# Side-chain swaps in a minibinder against HypC

The target was the hydrogenase expression/formation protein HypC from Alphaproteobacteria: MCMGIPMKVREVGFGYAVCDDRGAERIIDTMLVGEVKQDDWLLVFIDAAREVIAEEDALKIRDALKAVQLAMIGDGNLDHLFADLTNVAPAQSDK

The starting design was an 85-residue minibinder: SLPIVWRLLKRVIFDVANIFLMIENGDSDKDIDKMLKIAKSDRKELEDYLEKNNDTEDMKRAADTVEVVLKFFFLNIDFALAQRN

The predicted pose of the binder on its target:
Amino acid sequence: MCMGIPMKVREVGFGYAVCDDRGAERIIDTMLVGEVKQDDWLLVFIDAAREVIAEEDALKIRDALKAVQLAMIGDGNLDHLFADLTNVAPAQSDK
Amino acid sequence: SLPIVWRLLKRVIFDVANIFLMIENGDSDKDIDKMLKIAKSDRKELEDYLEKNNDTEDMKRAADTVEVVLKFFFLNIDFALAQRN
């Protein structure tokens, strides 16, 4: 299953970017997106960037990914995600 | 209110998780479409609530977050369904 993954650009090349994928370095095809700069965020499906996204949105998407992954393994403890929606310390608020 | 938004968003999160599990398990297109209709209905309920309840800064911020998250979820579902066909 390949979900889109937000990755931060470390270096830019011709038609590719060296990106950070959760601590690991990956080479991402950037031919489908426009101008890419160092420190941009990309939404990557498989090995290709599909969108350039704002950092704030990338962080929200990271929480969304974690939430679905936890839900898929049956973990209902999601309150540590989406701080702006929960307005509480990490704790289970609805099960 | 933020607790209601979070409750409604969690419902959509579990719907989306179930759809991905069904895709991984090789469930039929018919069964996946049935679950997708439920997910779209729950999405609409959340979006309607946010449209009606956007008077405070924290609710406006919540609406922005939910918009990003819902777009992401359904973009991923569309991508995953396209890969099956």

Binder helices 1 and 3 met a largely hydrophobic helical surface of the target, including I61, A64, V68, A71 and M72. Helix 1 also reached target L78, D79 and F82, while helix 3 extended to the target's N-terminal loop at M3 and G4 and its strand residues L43 and F45.

All structures and outcomes here were computed rather than measured, so every effect on binding is a prediction. Each mutant was made from, and compared with, the best design up to that point, called the working design.

## L9R/L21F

On binder helix 1, L9 grazed target L85 and L21 rested against target M72. The predicted effect of L9R/L21F on binding was unfavorable, and the pair was dropped. R9 lay against target F82 and L85 and formed a salt bridge with D84, but F21 kept little contact with target M72. Poorer packing there, or the cost of partly burying arginine, may have outweighed the new ion pair.

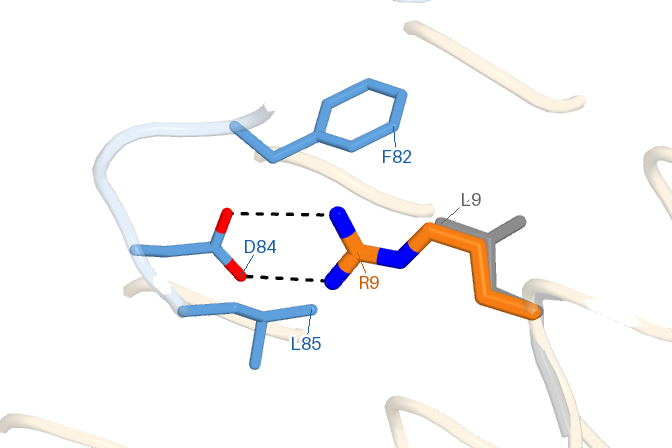
L9R beside target F82, D84 and L85, with the old side chain gray, the new one orange and target residues blue. Dashes in these pictures mark polar contacts in a single prediction; the text follows the consensus of the predictions, so the two can differ.

## N76Y

N76, on binder helix 3, touched target M3 and F45 and hydrogen-bonded to the backbone of G4. By the model's reckoning, N76Y was a weaker binder than the working design. Tyrosine kept both packing partners but bonded to the backbone of target M3 instead. The ring was probably too long to place its polar group where the amide had been.

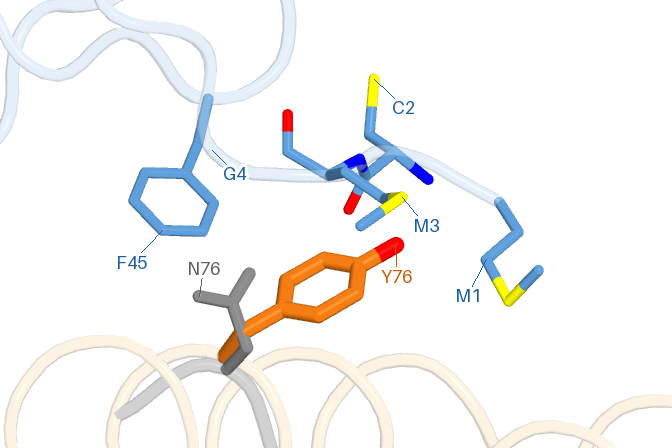
N76Y with target M3, G4 and F45.

## L2I/F14N

In helix 1, L2 brushed target D84, L85 and N87, and F14 lay against target A71 and L78. The mutant was predicted to perform on a par with the working design, which stayed unchanged. I2 settled onto target L85, N14 hardly reached target A71, and binder K10 lost its salt bridge to target D79. Either the lost contacts mattered little or the isoleucine compensated.

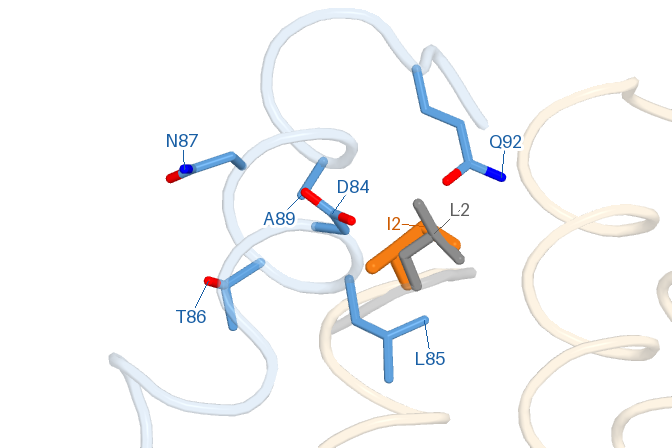
L2I near target D84, L85, T86 and N87.

## F20H/A82S

F20 in helix 1 sat among target M1, M3 and M72, while A82 in helix 3 had no lasting contact. With F20H/A82S, the predicted strength of binding grew, and this became the working design. H20 retained target M3 and M72, and S82 remained off the interface. Binder Q83 picked up target C2, and binder N76 lost target F45. A smaller, more polar ring may suit this spot near the target's N-terminus, though neither swap was tested alone.

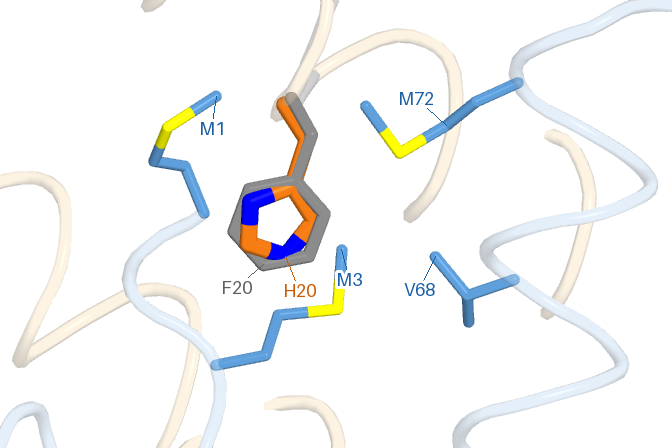
F20H among target M1, M3, V68 and M72.

## L21N/K71R

Binder L21 leaned on target M72, and K71 in helix 3 only just reached target E51. The computed effect on binding was favorable, and both swaps were carried forward. N21 stayed against target M72 and added a hydrogen bond to its backbone, while R71 formed a salt bridge with target E51. An amide offers a bond that leucine cannot, and arginine reaches farther than lysine, so either or both could explain the gain.

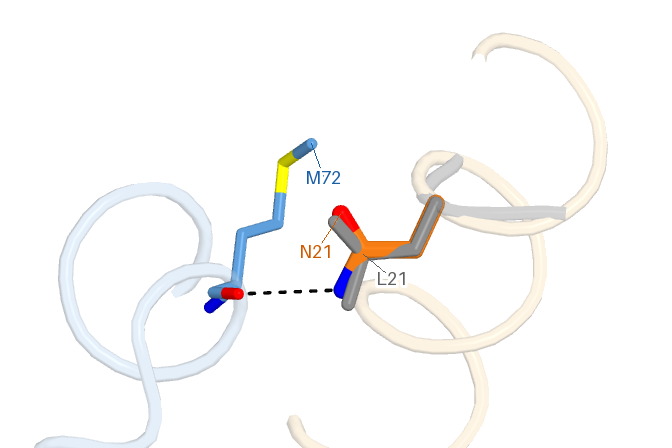
L21N next to target M72.

## V68Y

The binder's V68, in helix 3, fitted against target D57, K60 and I61. The model judged V68Y a weaker binder than the working design. Tyrosine kept target D57 and I61 but left K60. Binder T65 also lost its hydrogen bond to target D84, although binder V66 gained target L85. The large ring may have nudged the helix out of a fit that suited valine.

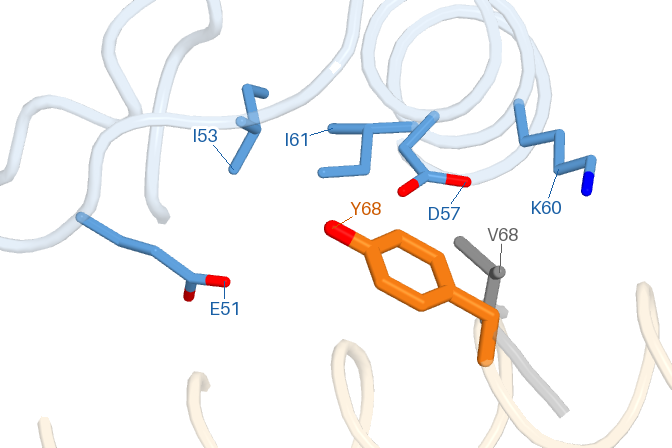
V68Y with target D57, K60 and I61.

## F72Y

F72 in helix 3 occupied a pocket lined by target G4, L43, I61, A64 and L65. In the prediction, F72Y performed better than the working design and replaced it. Tyrosine preserved all those contacts and added a hydrogen bond to the backbone of target G4. Since the hydroxyl was the only addition, the likely benefit was satisfying a polar backbone group without giving up aromatic packing.

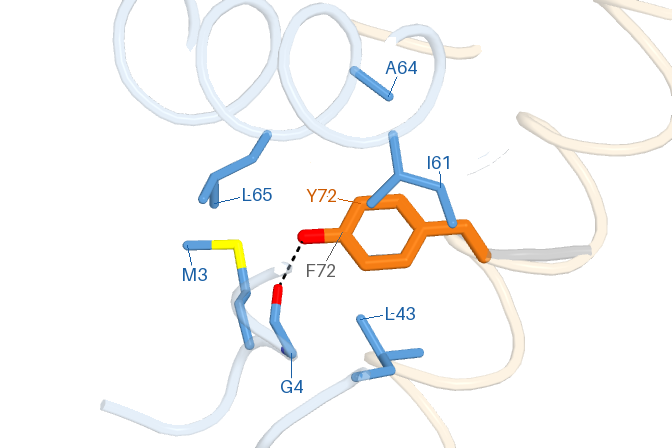
F72Y amid target G4, L43, I61, A64 and L65.

## N76T

Binder N76 now touched target M3 and still bonded to the G4 backbone. With N76T, predicted binding strength held steady, and asparagine was retained. Threonine reproduced both interactions, and binder Y72 gained contact with target M3. Another short polar side chain could apparently do the same job.

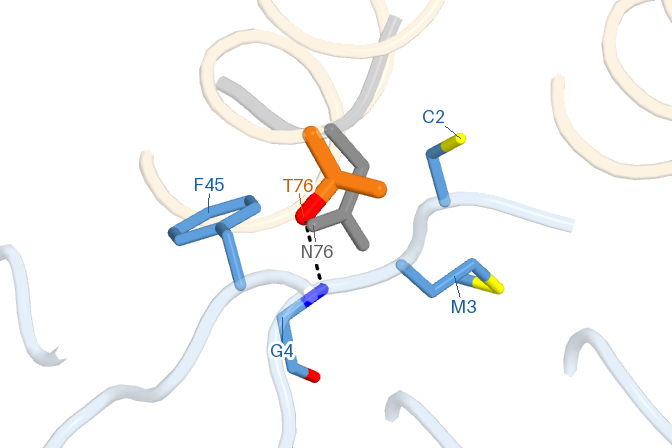
N76T beside target C2, M3, G4 and F45.

## F14I/N76E

Binder F14 covered target A71 and L78, and N76 engaged target M3 and G4. The predicted effect of this pair was strongly unfavorable. I14 made no steady contact, whereas E76 kept the bond to target G4 and touched M3 and F45. Lost packing at position 14 may have contributed, but the earlier mutant carrying F14N had tolerated a similar loss. That casts suspicion on placing a long, charged glutamate against hydrophobic residues.

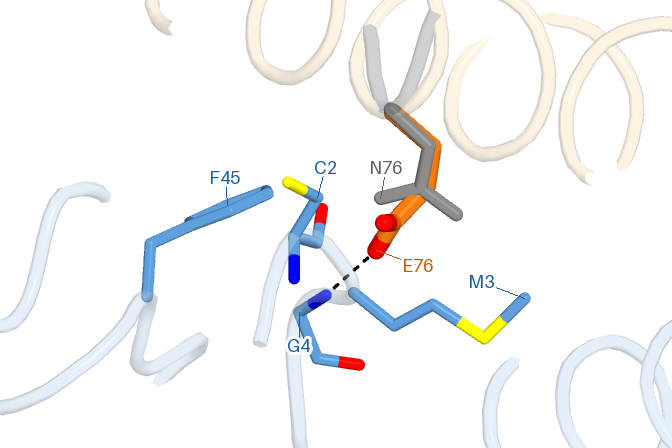
N76E near target C2, M3, G4 and F45.

## A17W

The small A17 in helix 1 nestled against target A71 and M72. By the model's estimate, A17W bound far more weakly than the working design. Tryptophan touched the same residues, but binder F14 lost target A71 and L78, and binder V16 lost target V68. The indole probably acted as a wedge where the helices needed to approach closely.

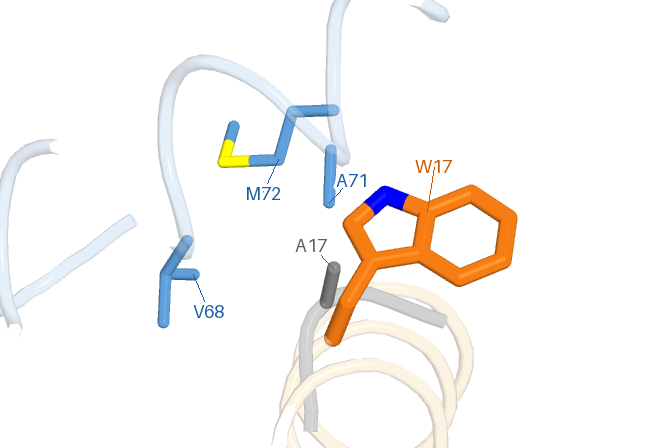
A17W facing target V68, A71 and M72.

## R61K/F73N

In helix 3, R61 skimmed target D84, and F73 contacted target A64 and V68. The mutant's modelled performance was about level with the working design, and it was not adopted. K61 remained marginal, and N73 only grazed target V68. Binder I13 shifted from target L78 to V68, while binder K10 took up target L78. This rearrangement may have made up for the missing ring.

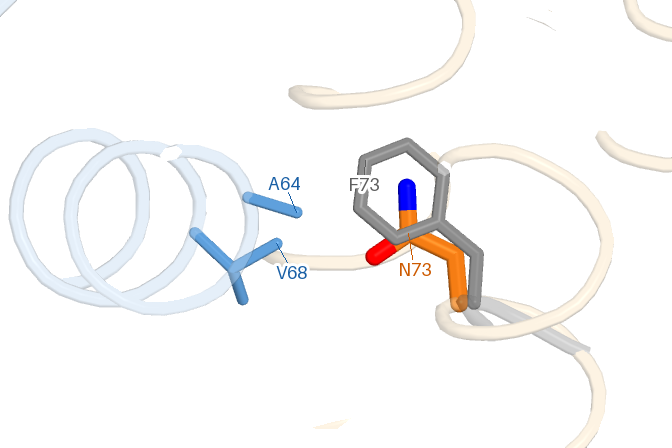
F73N opposite target A64 and V68.

## V68R/N76L

Binder V68 sat against target D57, K60 and I61, and N76 held its bond to target G4. Predicted binding strength shrank sharply with these swaps. R68 formed a salt bridge with target D57 but lost I61 and came near the like charge of K60, which paired with binder D64. L76 touched target M3 and F45, but its side chain could not bond to G4. Losses at either position plausibly outweighed the new salt bridges.

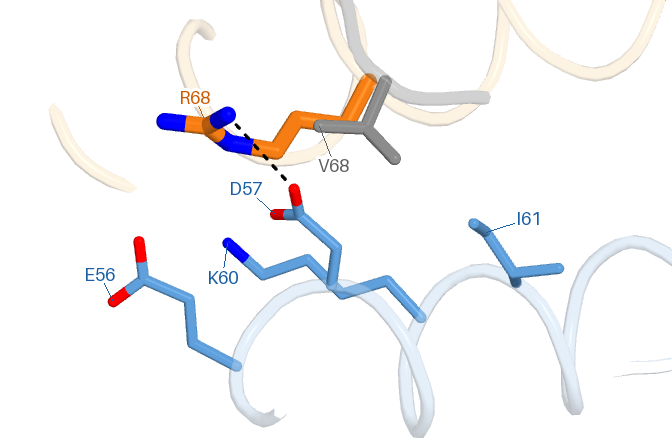
V68R with target E56, D57, K60 and I61.

## F14V/Y72R

Binder F14 rested on target A71 and L78, while Y72 filled its pocket and bonded to target G4. The computed effect of F14V/Y72R on binding was unfavorable. V14 had no stable partner. R72 paired with target E51 and kept I61, but gave up G4, L43, A64 and L65. A flexible cation was probably a poor substitute for the ring in this nonpolar pocket, though F14V may have shared the cost.

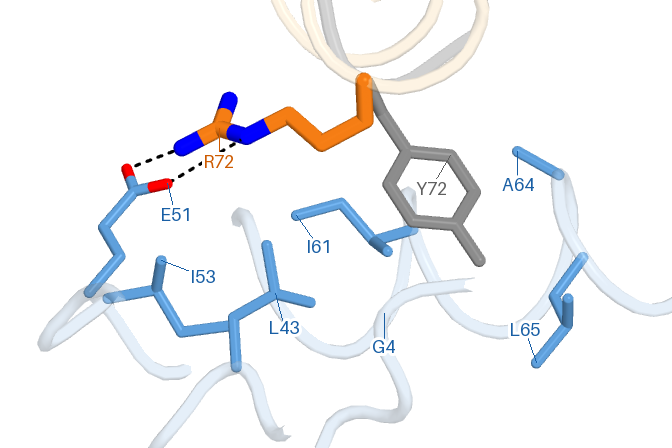
Y72R among target G4, L43, E51, I61, A64 and L65.

## V69N/R71Y

On helix 3, V69 contacted target A64 and F82, and R71 paired with target E51. The model rated this mutant about as good a binder as the working design, which was kept. N69 made only glancing contacts, while Y71 lay against target E51 and hydrogen-bonded to it. Binder L2 and V5 gained target L85, perhaps offsetting the looser packing at position 69.

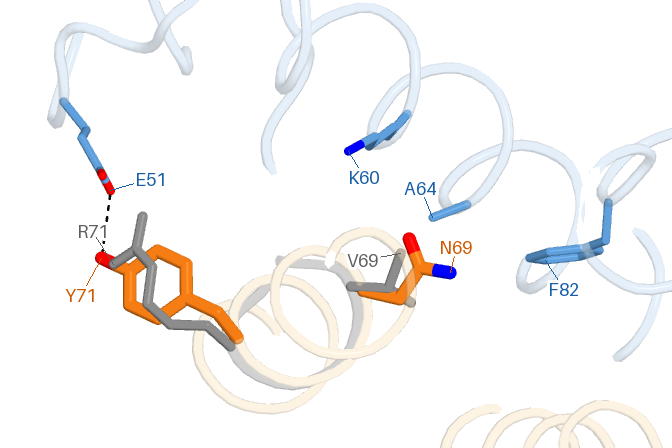
V69N/R71Y with target E51, K60, A64 and F82.

## I13L/F79A

I13 in helix 1 touched target A67 and L78, and F79 in helix 3 spanned target C2, F45, I46 and R50. The mutant was predicted to perform worse than the working design. L13 exchanged target L78 for V68 and A71, and binder V16 lost target V68. A79 reached only target F45. Removing the broad aromatic contact was a likely cost, but it could not be separated from the changes along helix 1.

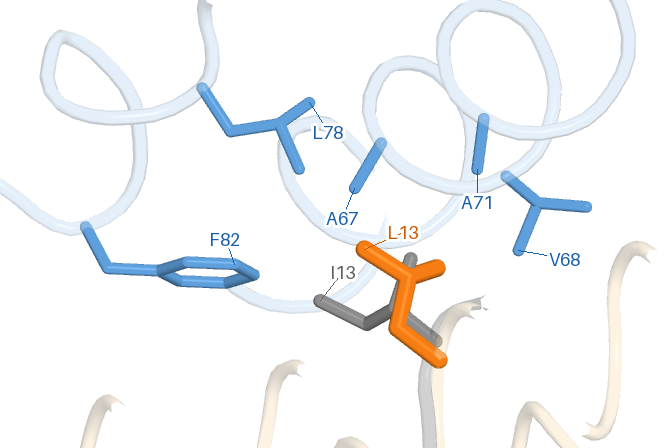
I13L beside target A67, V68, A71 and L78.

## I13Y/F79W

Both swaps enlarged a binder side chain: I13, next to target A67 and L78, and F79, on the patch around target F45. Predicted binding strength fell steeply. The mutant could not be placed reliably on the target, so there were no contacts to explain the result. Crowding at either position was one possibility.

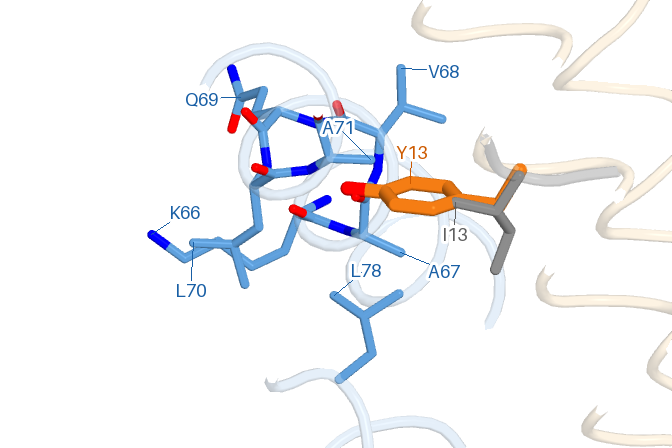
I13Y, with the mutant laid onto the earlier design's pose, near target A67, V68, A71 and L78.

## K10G/N76D

K10 in helix 1 formed a salt bridge with target D79, and binder N76 met target M3 and G4. The predicted effect on binding was roughly neutral, and neither swap was kept. D76 preserved the asparagine's interactions. G10 lost contact, and binder W6 lost its hydrogen bond to target D79 while gaining L85. The links to target D79 thus appeared dispensable, and a short acid seemed acceptable at position 76.

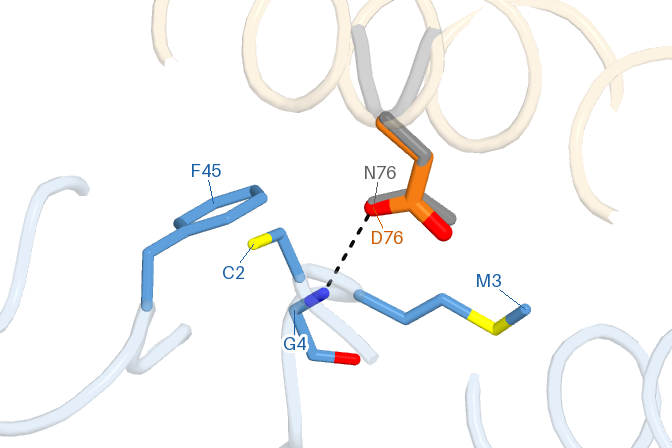
N76D with target C2, M3, G4 and F45.

## A17V/R71M

Binder A17 lay close against target A71 and M72, and R71 was paired with target E51. As modelled, A17V/R71M was a weaker binder than the working design. M71 lost the salt bridge and merely brushed target I61. V17 added target V68, but binder I13, F14 and V16 lost target A67, L78 and V68, respectively. The resemblance to A17W suggested that even modest bulk disturbed helix 1, although the missing charge may also have counted.

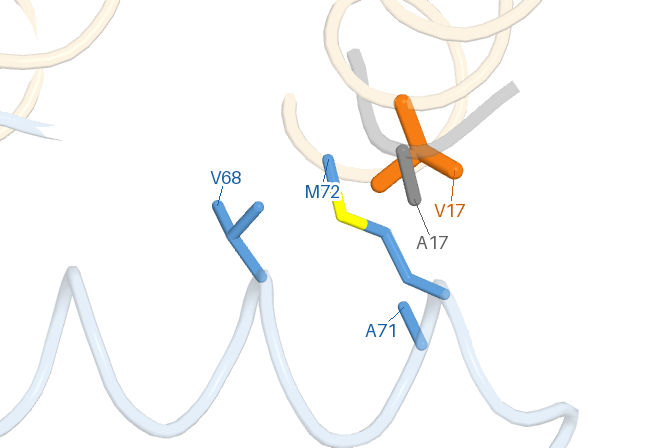
A17V facing target V68, A71 and M72.

## V66I/N76E

In helix 3, V66 scarcely reached target L85, and N76 contacted target M3 and G4. Against the target, this mutant's computed performance was worse than the working design's. I66 made fuller contact with target L85, and E76 again bonded to target G4 while touching M3 and F45. Binder T65 no longer packed against target D84. The contacts did not clearly explain the decline, but both mutants carrying N76E fared poorly, hinting that glutamate carried its charge too far into nonpolar surroundings.

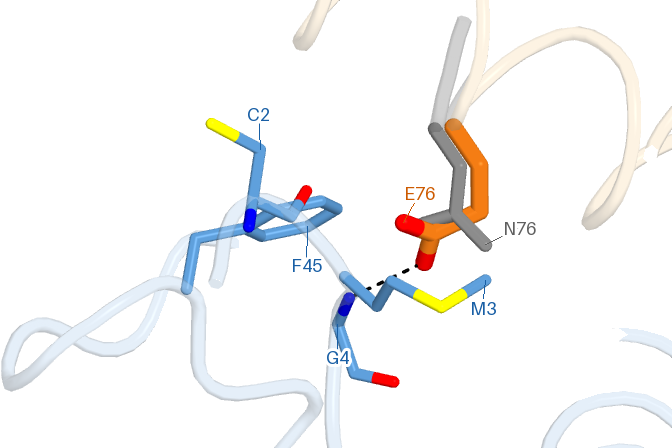
N76E alongside target C2, M3, G4 and F45.

## The final design: F20H/L21N/K71R/F72Y/A82S

The best design overall, predicted to bind far better than the start, was: SLPIVWRLLKRVIFDVANIHNMIENGDSDKDIDKMLKIAKSDRKELEDYLEKNNDTEDMKRAADTVEVVLRYFFLNIDFALSQRN

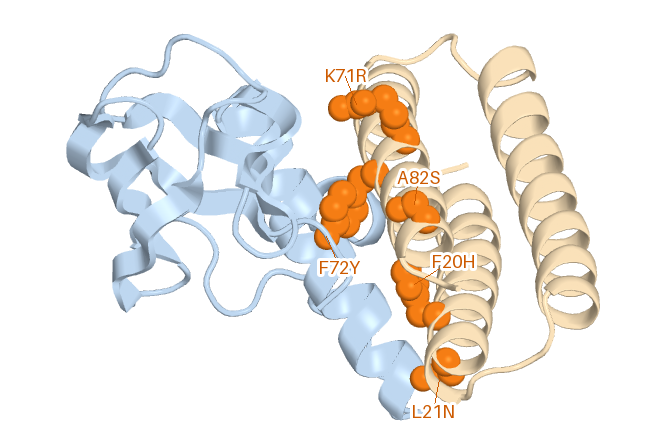
The whole final complex, with the target pale blue, the binder pale orange and side chains that differ from the start as orange spheres.

## What HypC wants from a binder

The predictions favored hydrophobic packing supplemented by hydrogen bonds to the target's backbone. On binder helix 3, the clearest preference was tyrosine at 72, filling the pocket by target L43, I61 and L65 while bonding to G4. Position 76 suited a short polar residue that also bonded to target G4: asparagine, threonine or, in a double swap, aspartate. The favored designs also kept compact valine at 68, phenylalanine at 79 over target F45, and a polar partner for target E51, such as arginine, at 71.

On helix 1, W6, I13, F14 and V16 supplied packing, and alanine was preferred at 17. Histidine at 20 and asparagine at 21 were favored beside target M72, though each arrived with another swap. Binder K10, F14, V69 and F73 each accepted a replacement within a paired swap, despite touching the target.

The predictions argued against added bulk at binder positions 17 and 68, long or nonpolar side chains at 76, and enlarging 13 and 79 together. Mutants that removed the ring at 72 or 79 also fared worse, as did those that gained a salt bridge while giving up established packing.